The target is a protein annotated as an Ssb-like OB-fold domain from Candidatus Bathyarchaeota archaeon, possibly one domain of a longer chain. OB folds are compact β-barrels, and many of them bind single-stranded nucleic acid.

Target sequence: MPTPQPLEQERYQKKQQIDNLRFGMKGIDVKAKIVEVPPIKPGITRWGTECYVSNAMIADETGSIRLSLWNKQIDKVRVGDEVELTNCSVSRFAGQPQLRLRRKSTMSVINHLQREAS

The binder is a nanobody, which meets the target through three variable loops, CDR1, CDR2 and CDR3. Its starting sequence is numbered straight along the chain rather than by an antibody scheme.

Starting binder sequence: QVQLQESGGGLVQPGGSLRLSCAASGSTSGIVIMGWYRQAPGKQRELVAAIITGSPTKYADSVKGRFTISRDNAKNTVYLQMNSLKPEDTAVYYCTASLLGERGDYWGQGTQVTVSS

Here is the predicted structure of the unmutated complex.
Amino acid sequence: MPTPQPLEQERYQKKQQIDNLRFGMKGIDVKAKIVEVPPIKPGITRWGTECYVSNAMIADETGSIRLSLWNKQIDKVRVGDEVELTNCSVSRFAGQPQLRLRRKSTMSVINHLQREAS
Amino acid sequence: QVQLQESGGGLVQPGGSLRLSCAASGSTSGIVIMGWYRQAPGKQRELVAAIITGSPTKYADSVKGRFTISRDNAKNTVYLQMNSLKPEDTAVYYCTASLLGERGDYWGQGTQVTVSS
Repeated sequence: MPTPQPLEQERYQKKQQIDNLRFGMKGIDVKAKIVEVPPIKPGITRWGTECYVSNAMIADETGSIRLSLWNKQIDKVRVGDEVELTNCSVSRFAGQPQLRLRRKSTMSVINHLQREAS
Repeated sequence: QVQLQESGGGLVQPGGSLRLSCAASGSTSGIVIMGWYRQAPGKQRELVAAIITGSPTKYADSVKGRFTISRDNAKNTVYLQMNSLKPEDTAVYYCTASLLGERGDYWGQGTQVTVSS
């Protein structure tokens, strides 16, 4: 699939390798493989509404990081999918970095197409 | 593309040890996962161990404490140290690799491990 090629788009957003992610980073773009999607856990938002979370693990050639997926985000991915994430932030969870999707973040699944189980 | 070559299989007595190796060659820069599966006669193929970049290694329950997977990133080679081998470990062992940008895994041709008196 053709991706945006203009240098201007690369100058506005910078892809990061996972081993470069540090607490407090924002505006992060990442391409990675989904390597684990644990069973969903029910929860309650700070506004009292029901939600579902899965603390997925994603990896590239350099490292792995937790990715929190909420509600319908969980249904969009399966283990083995490749995703492109934009405008993410790095937060702390249990002393470890975690990648979070924000309101303006995107998640695009790449190579999701073959559902055939052999 | 990627080619995977296993080595180190063979015949060993119960309680013995073997070390399997798997060298990856070709377009290996995108490898995210390498691991080992095994298939015994008449059984389904099962995961034995996997290394995921930057993540703790994973093991099947049946091999925890006896097998150790490791990787030499400079050589794109993974190893499976198999200690305290049992007859039920007898199987063909396959190396696998998963790459960023590709769906599905690459598989080696397999190496036979036989644990018998």

The site lies mostly on the target's strands. It mixes small nonpolar residues (V35, M57, A59), lysines (K31, K33) and a run of acids (E36, D60, E61, D81, E82), with S64, N111 and H112 at its edges. In the starting design, CDR1 places V32 on the target's A59 and D60, and I33 on V35. In CDR2, I52 also meets V35, T53 lies along E61 to S64, and K58 forms a salt bridge with E36. In CDR3, L100 covers K31, A32, K33, D60 and E82, while the backbones of L99 and E102 hydrogen-bond to K33 and that of G101 to E82. Structures and binding effects alike are computed, not measured, and may be mistaken.

Within the binder, the G30K + I33V change is predicted to leave affinity for the target about the same, so the working design stays as it is. Both edits are in CDR1. G30 hardly contacts the target's E61, whereas K30 lies against it and forms a salt bridge. V33 keeps the contact I33 has with the target's V35. Elsewhere V32 gains K33, but T53 loses E61 and R103 loses Q114. The new charge pair may simply be offset by these losses.

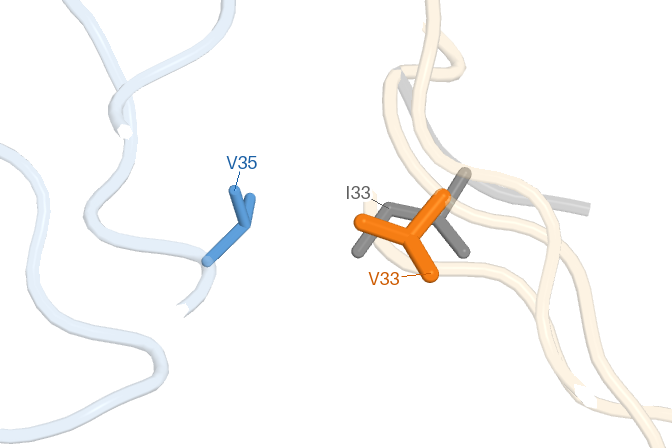
Close-up of I33V, with the old side chain in gray, the new one in orange and the target's V35 in blue. In every panel, a dashed line is a polar contact in that particular model; the text goes by what most predictions agree on, which may be fewer bonds.

Where T53S + E102R is made, this binder's affinity is predicted to climb, and the mutant becomes the working design. In CDR2, T53 touches the target's E61, T62 and G63 and has two hydrogen bonds to S64 from its backbone. S53 gives up T62 and one of those bonds, but its side chain now hydrogen-bonds to the backbone of D60 and E61. In CDR3, E102 loses its backbone bond to K33, and R102 sits only loosely near K33, E82 and N111. Replacing an acid with a base may suit this acid-rich surface, though the pair does not show which edit helps.

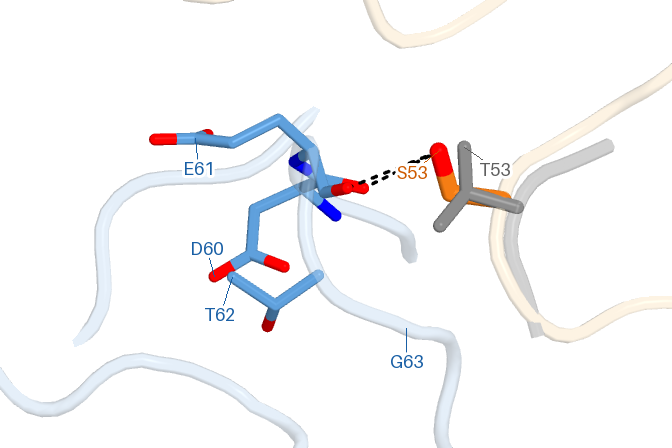
Close-up of T53S beside the target's D60, E61, T62 and G63.

In the L100H + R102K variant, recognition of the target is predicted to be far poorer than in the working design, which is kept. Both edits are in CDR3. L100 lies against the target's K31, A32, D60 and E82, while R102 makes only light contact. The mutant yields no trustworthy placement on the target, so its contacts cannot be compared. Histidine is more polar than leucine and probably fills a nonpolar role less well, but the pair leaves the blame undivided.

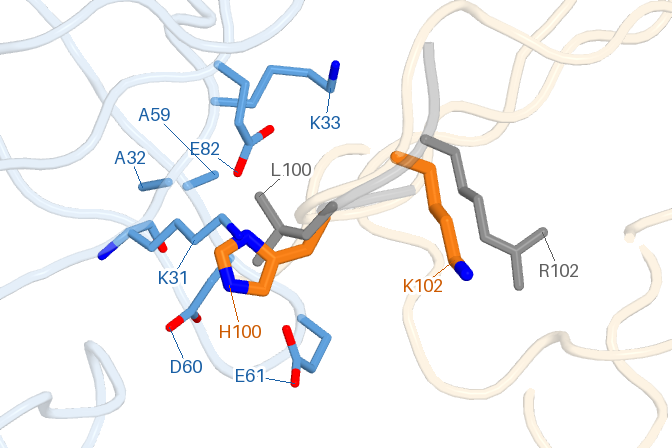
Close-up of L100H + R102K beside the target's K31, A32, K33, A59, D60, E61 and E82.

Flagging S53I — probably much looser than the working design, which therefore stands. This is a single edit in CDR2. S53 hydrogen-bonds through its side chain to the backbone of the target's D60 and E61, touches E61 and G63, and pairs backbone to backbone with S64. With I53 the model finds no reliable binding position. Isoleucine has no hydroxyl group, so it cannot replace the serine's side-chain hydrogen bonds, which probably matters here.

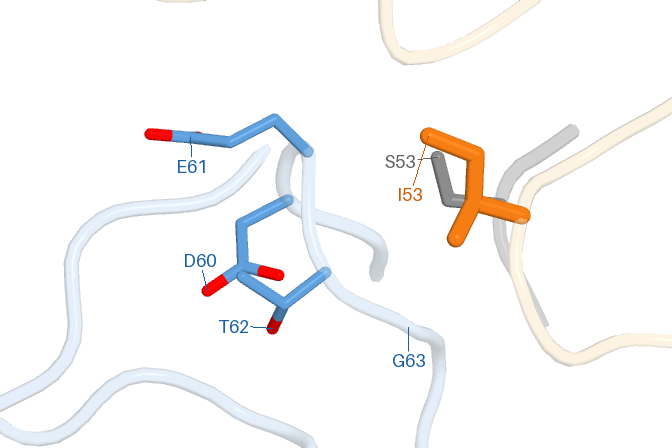
Close-up of S53I beside the target's D60, E61, T62 and G63.

Within the binder, the S55F + L100S change is predicted to decrease affinity for the target greatly, and the working design is retained. In CDR2, S55 only grazes the target's S64. In CDR3, L100 covers K31, A32, D60 and E82. The mutant has no dependable pose, so neither new side chain can be given contacts. Serine is smaller and more polar than leucine and likely covers less of this surface, but F55 arrives at the same time and may share the fault.

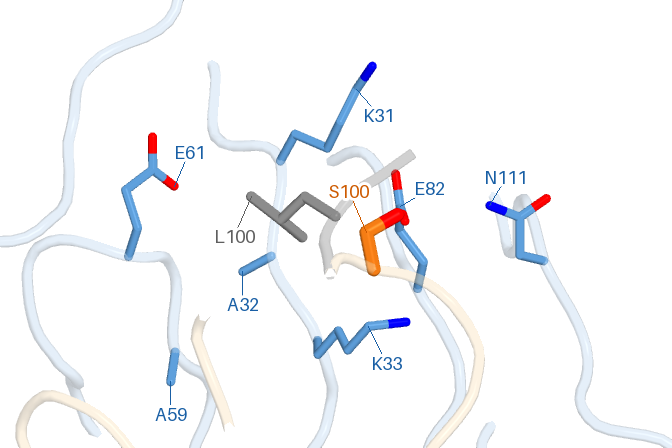
Close-up of L100S, laid onto the earlier design's pose, beside the target's K31, A32, K33, A59, E61, E82 and N111.

Where S55E is made, this binder's affinity is predicted to slip, and the working design is unchanged. The CDR2 serine has little more than a glancing contact with the target's S64. E55 appears to do more: it lies against M57 and hydrogen-bonds to S64. The listed contacts therefore do not explain the loss. One possibility is that a negative charge is unwelcome on a surface that already carries many acids.

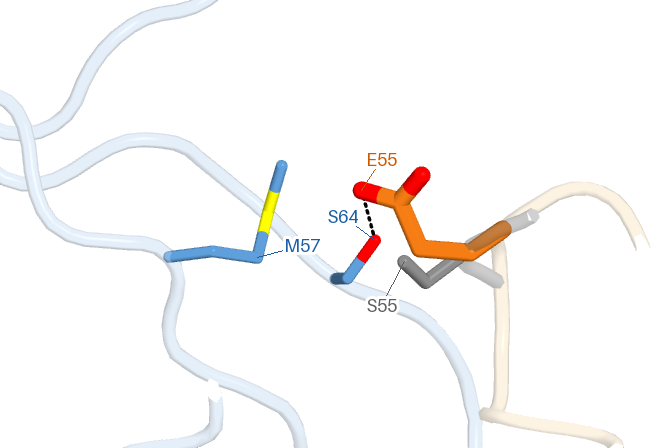
Close-up of S55E beside the target's M57 and S64.

In the L100D + G101S variant, recognition of the target is predicted to be far poorer than in the working design, which is not replaced. The edits are neighbors in CDR3. L100 covers the target's K31, A32, D60 and E82, and the backbone of G101 hydrogen-bonds to E82. Neither contact can be followed, because the mutant does not settle into a credible complex. Aspartate would put a negative charge close to the target's D60 and E82, a likely source of repulsion, although this pair alone cannot clear G101S.

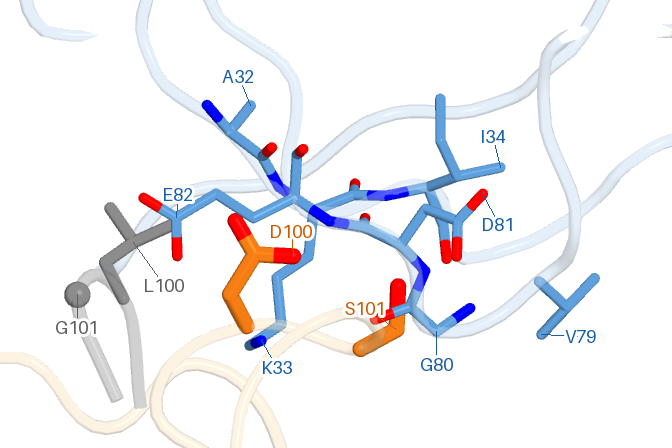
Close-up of L100D + G101S, laid onto the earlier design's pose, beside the target's A32, K33, I34, V79, G80, D81 and E82.

Flagging I52F — probably looser than the working design, which carries on. I52, in CDR2, rests on the target's V35, and F52 still does. The differences lie around it: V32 gains K33, but S53 loses its side-chain hydrogen bond to the backbone of E61, and G54 loses its backbone bond to S64. The larger aromatic ring may disturb its neighbors in the loop even though its own contact survives.

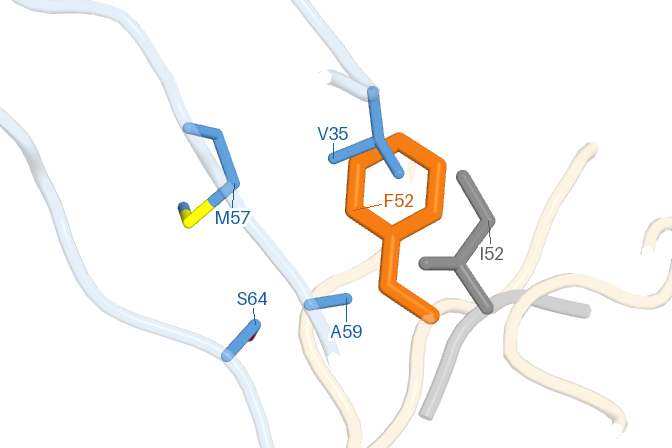
Close-up of I52F beside the target's V35, M57, A59 and S64.

Within the binder, the L100P change is predicted to decrease affinity for the target greatly, so the working design remains. This is a lone edit in CDR3, at the leucine that touches the target's K31, A32, D60 and E82. With P100 no convincing arrangement of the two proteins emerges. Proline is smaller and more rigid than leucine, and probably can neither cover the same surface nor let the loop keep its shape. Here the whole predicted loss belongs to position 100.

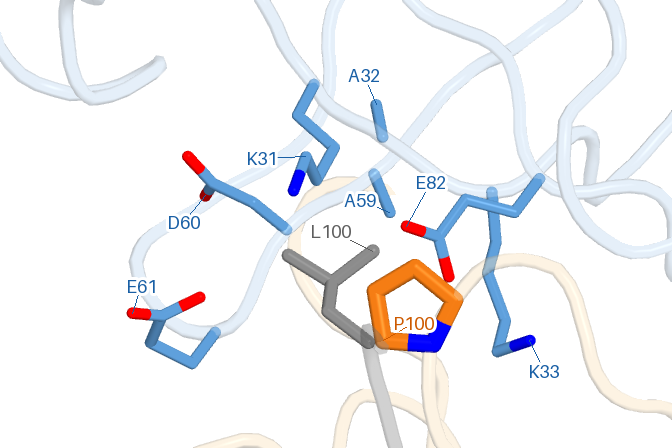
Close-up of L100P, laid onto the earlier design's pose, beside the target's K31, A32, K33, A59, D60, E61 and E82.

Where G54E + L99N is made, this binder's affinity is predicted to slip a long way, and the working design holds. G54, in CDR2, hydrogen-bonds through its backbone to the target's S64; L99, in CDR3, does the same to K33. The mutant gives no pose worth reading, so the fate of both bonds is unknown. Glutamate adds bulk and charge where glycine has no side chain, and asparagine makes a nonpolar position polar. Either could upset its loop, and the pair does not separate them.

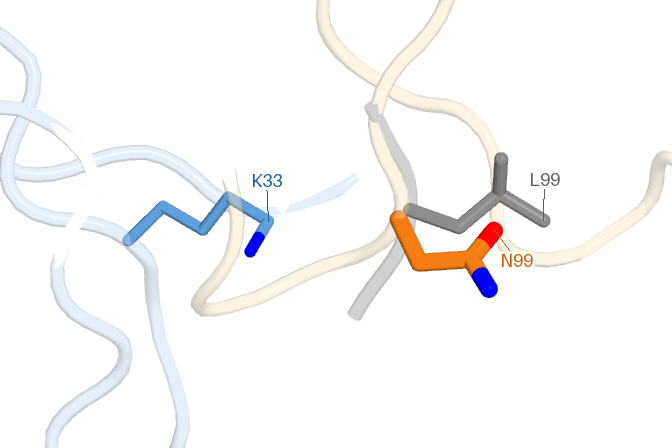
Close-up of L99N, laid onto the earlier design's pose, beside the target's K33.

In the G101S variant, recognition of the target is predicted to be about equal to that of the working design, which is left as it is. In CDR3, the backbone of G101 hydrogen-bonds to the target's E82; that of S101 bonds to N111 instead. L100 gains K33 but loses D60 and E82. The exchanges may roughly cancel. Since this edit alone is tolerated, L100D is the likelier cause of the collapse seen when the two were combined.

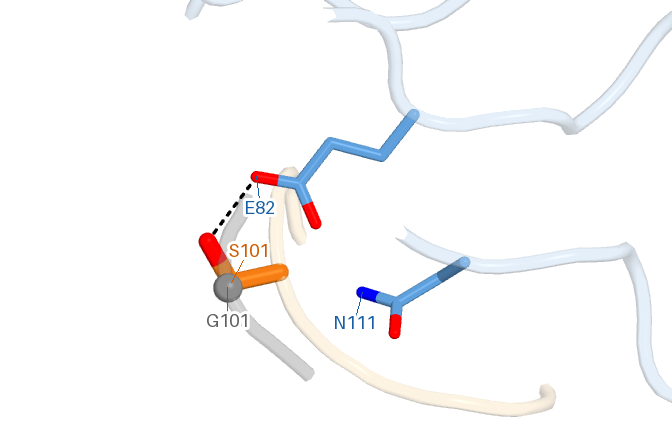
Close-up of G101S beside the target's E82 and N111.

Flagging V32A — probably far looser than the working design, which keeps its place. V32, in CDR1, lies on the target's A59 and D60. The edit only shortens a nonpolar side chain, yet the mutant has no pose that can be relied on. Alanine offers less nonpolar surface than valine, so A59 is probably less well covered. As a single edit, it points directly at position 32.

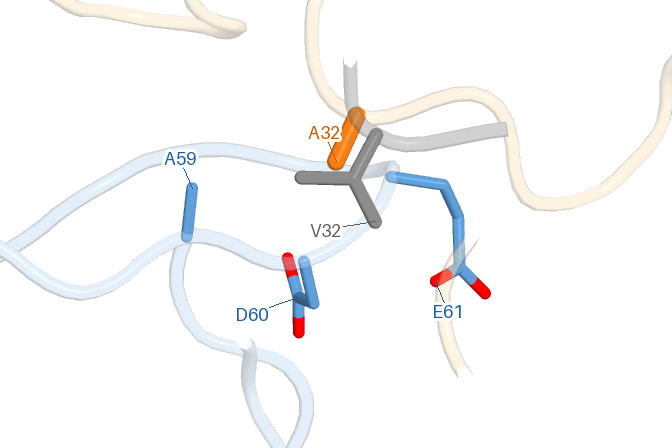
Close-up of V32A beside the target's A59, D60 and E61.

Within the binder, the G30F + G54R change is predicted to decrease affinity for the target, and the working design is not updated. In CDR1, F30 contacts the target's E61 as faintly as G30 does. In CDR2, G54 loses its backbone bond to S64, while R54 forms a salt bridge with D19 and a side-chain hydrogen bond to the backbone of T62. S53 loses its backbone pairing with S64. The new arginine contacts may not repay that disruption, though F30 could also contribute.

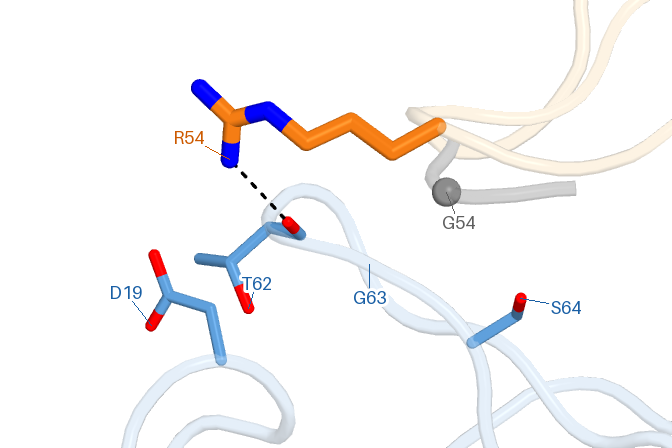
Close-up of G54R beside the target's D19, T62, G63 and S64.

Where G30D + S53T is made, this binder's affinity is predicted to slip, and the working design is kept. In CDR1, D30 brings a negative charge near the target's E61, where G30 has none. In CDR2, T53 regains T62 and a second backbone bond to S64, but loses the serine's side-chain bonds to the backbone of D60 and E61. Repulsion between D30 and E61 is a plausible cost, but the threonine may matter as much.

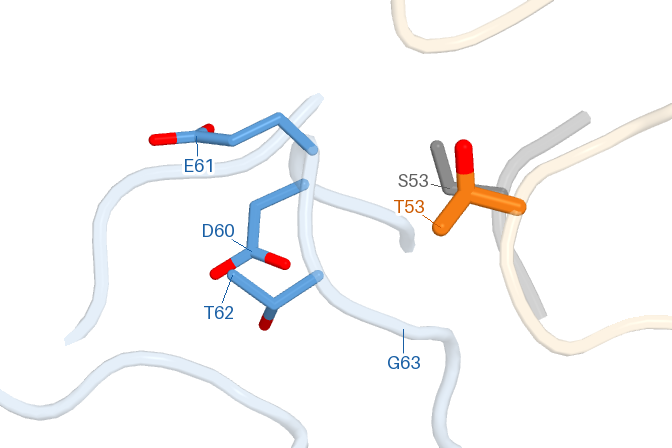
Close-up of S53T beside the target's D60, E61, T62 and G63.

In the S55N variant, recognition of the target is predicted to be improved over the working design, and the mutant takes its place. S55, in CDR2, only brushes the target's S64, and N55 has no lasting contact at all. The changes are nearby and in CDR3: P56 now meets M57 and L100 gains K33, while G54 loses its backbone bond to S64. The benefit may therefore be indirect, and the contacts explain it only in part.

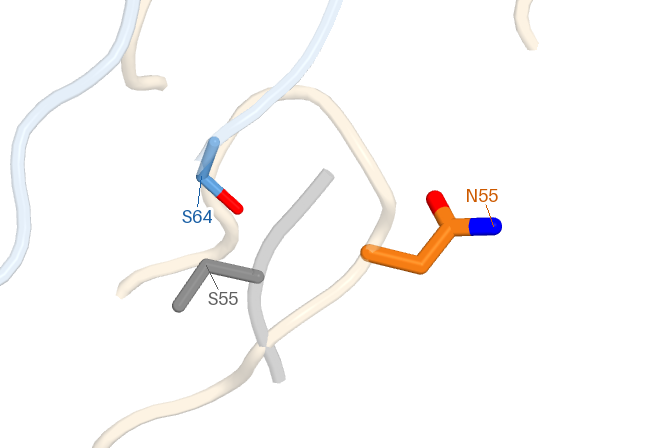
Close-up of S55N beside the target's S64.

Flagging I52L + L99F — probably looser than the working design, which goes forward unchanged. L52, in CDR2, still rests on the target's V35 as I52 does, and F99, in CDR3, keeps the backbone bond to K33 that L99 makes. The losses are at neighboring residues: P56 leaves M57, and S98 leaves K33. Altered side-chain shape and size may shift both loops slightly, but the pair does not show which edit is responsible.

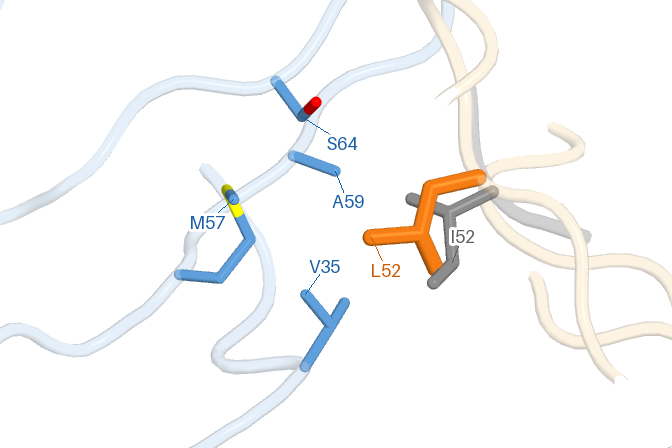
Close-up of I52L beside the target's V35, M57, A59 and S64.

Within the binder, the G30H + G101N change is predicted to increase affinity for the target, and the mutant becomes the working design. In CDR1, G30 barely reaches the target's E61, whereas H30 lies against it and hydrogen-bonds to it. In CDR3, N101 gives up the glycine's backbone bond to E82 and stays only loosely near E82 and H112. L100 gains E61, R103 gains a salt bridge with D81, and S53 loses its packing against E61. A polar histidine plausibly suits the acidic E61, but N101 may share the credit.

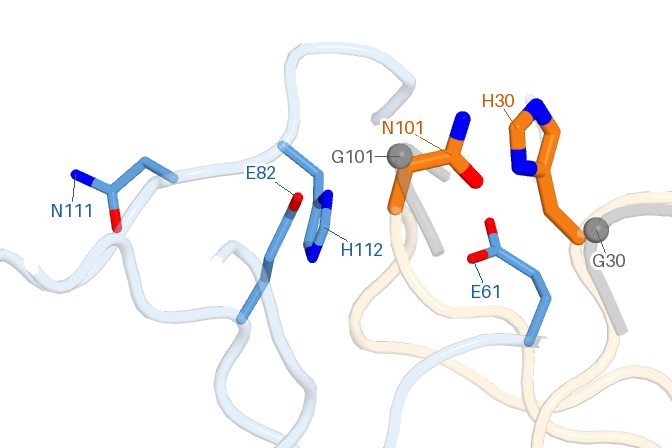
Close-up of G30H + G101N beside the target's E61, E82, N111 and H112.

Where S53D + R102Q is made, this binder's affinity is predicted to slip severely, so the working design persists. In CDR2, S53 bonds through its side chain to the backbone of the target's D60 and E61, and through its own backbone to S64. In CDR3, the backbone of R102 hydrogen-bonds to K33. No believable pose is found for the mutant. D53 would set a negative charge beside D60 and E61, which probably repels, while Q102 removes a positive one; their shares cannot be told apart.

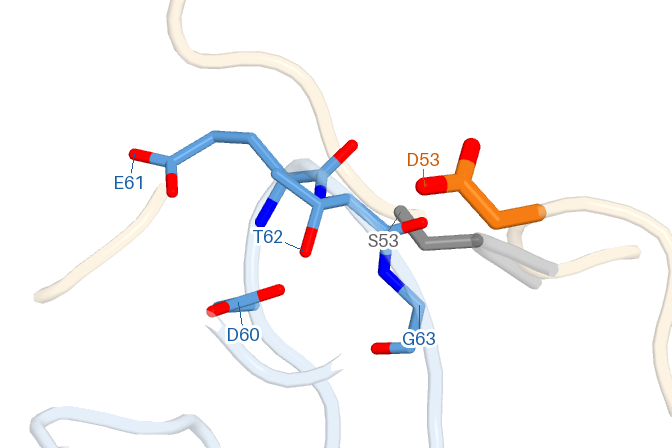
Close-up of S53D, laid onto the earlier design's pose, beside the target's D60, E61, T62 and G63.

In the S53I + L100F variant, recognition of the target is predicted to be far poorer than in the working design, which is retained. In CDR2, I53 touches the target's E61, T62 and G63 and keeps one backbone bond to S64, but loses the backbone pairing there and the side-chain bonds to D60 and E61. In CDR3, F100 touches K31, A32, D60 and E61, giving up K33 and E82. H30 also leaves E61, and S98 leaves K33. Isoleucine's inability to hydrogen-bond through its side chain again fits the loss, though F100 may add to it.

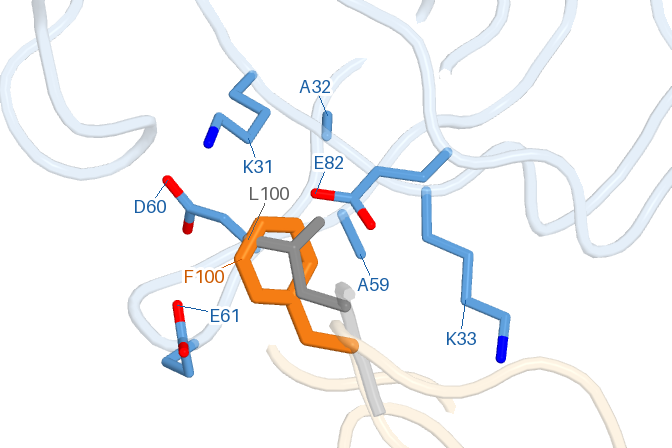
Close-up of L100F beside the target's K31, A32, K33, A59, D60, E61 and E82.

The best design overall is thus the one carrying G30H, T53S, S55N, G101N and E102R, and it is predicted to bind far better than the starting design.

Final binder sequence: QVQLQESGGGLVQPGGSLRLSCAASGSTSHIVIMGWYRQAPGKQRELVAAIISGNPTKYADSVKGRFTISRDNAKNTVYLQMNSLKPEDTAVYYCTASLLNRRGDYWGQGTQVTVSS

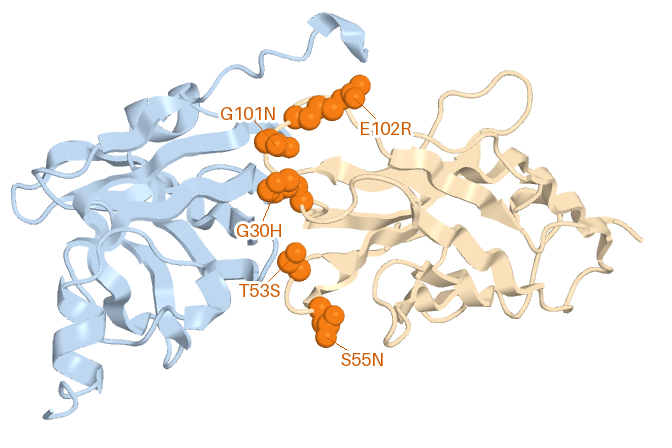
The whole final complex, with the target in pale blue, the binder in pale orange and the side chains that differ from the start as orange spheres.

Taken together, the predictions favor a binder that covers the target's small nonpolar patch, answers its acids with polar or basic groups, and keeps its loops undisturbed. Position 100 appears most demanding. Leucine spans A32, K33, E61 and E82, and every replacement tried there accompanies a large predicted loss, although only proline was tested alone. Position 32 favors valine over the smaller alanine against A59. Position 52 favors isoleucine on V35: phenylalanine is worse alone, and leucine is worse in a pair. Position 33 also meets V35 and seems to accept isoleucine or valine.

Position 53 favors a small side chain that can hydrogen-bond to the backbone of D60 and E61. Serine fits; isoleucine fails alone, while threonine and aspartate do poorly in pairs. At position 30, histidine looks suited to E61 and lysine appears tolerable, whereas aspartate risks repulsion; all of these were tested only alongside other edits. Position 55 favors asparagine over serine or glutamate, for reasons the contacts only partly show. Glycine seems the safer choice at 54, and leucine at 99, but the evidence there comes from pairs.

Position 101 tolerates serine, and asparagine belongs to an improved pair. Arginine at 102 likewise arrived in an improved pair, so its own value remains open. K58 and R103, never varied, are worth keeping for their modelled salt bridges with E36 and D81. The main things to avoid are added negative charge near D60, E61 and E82, polar or rigid substitutes for L100, and the loss of serine's hydrogen bonds at 53.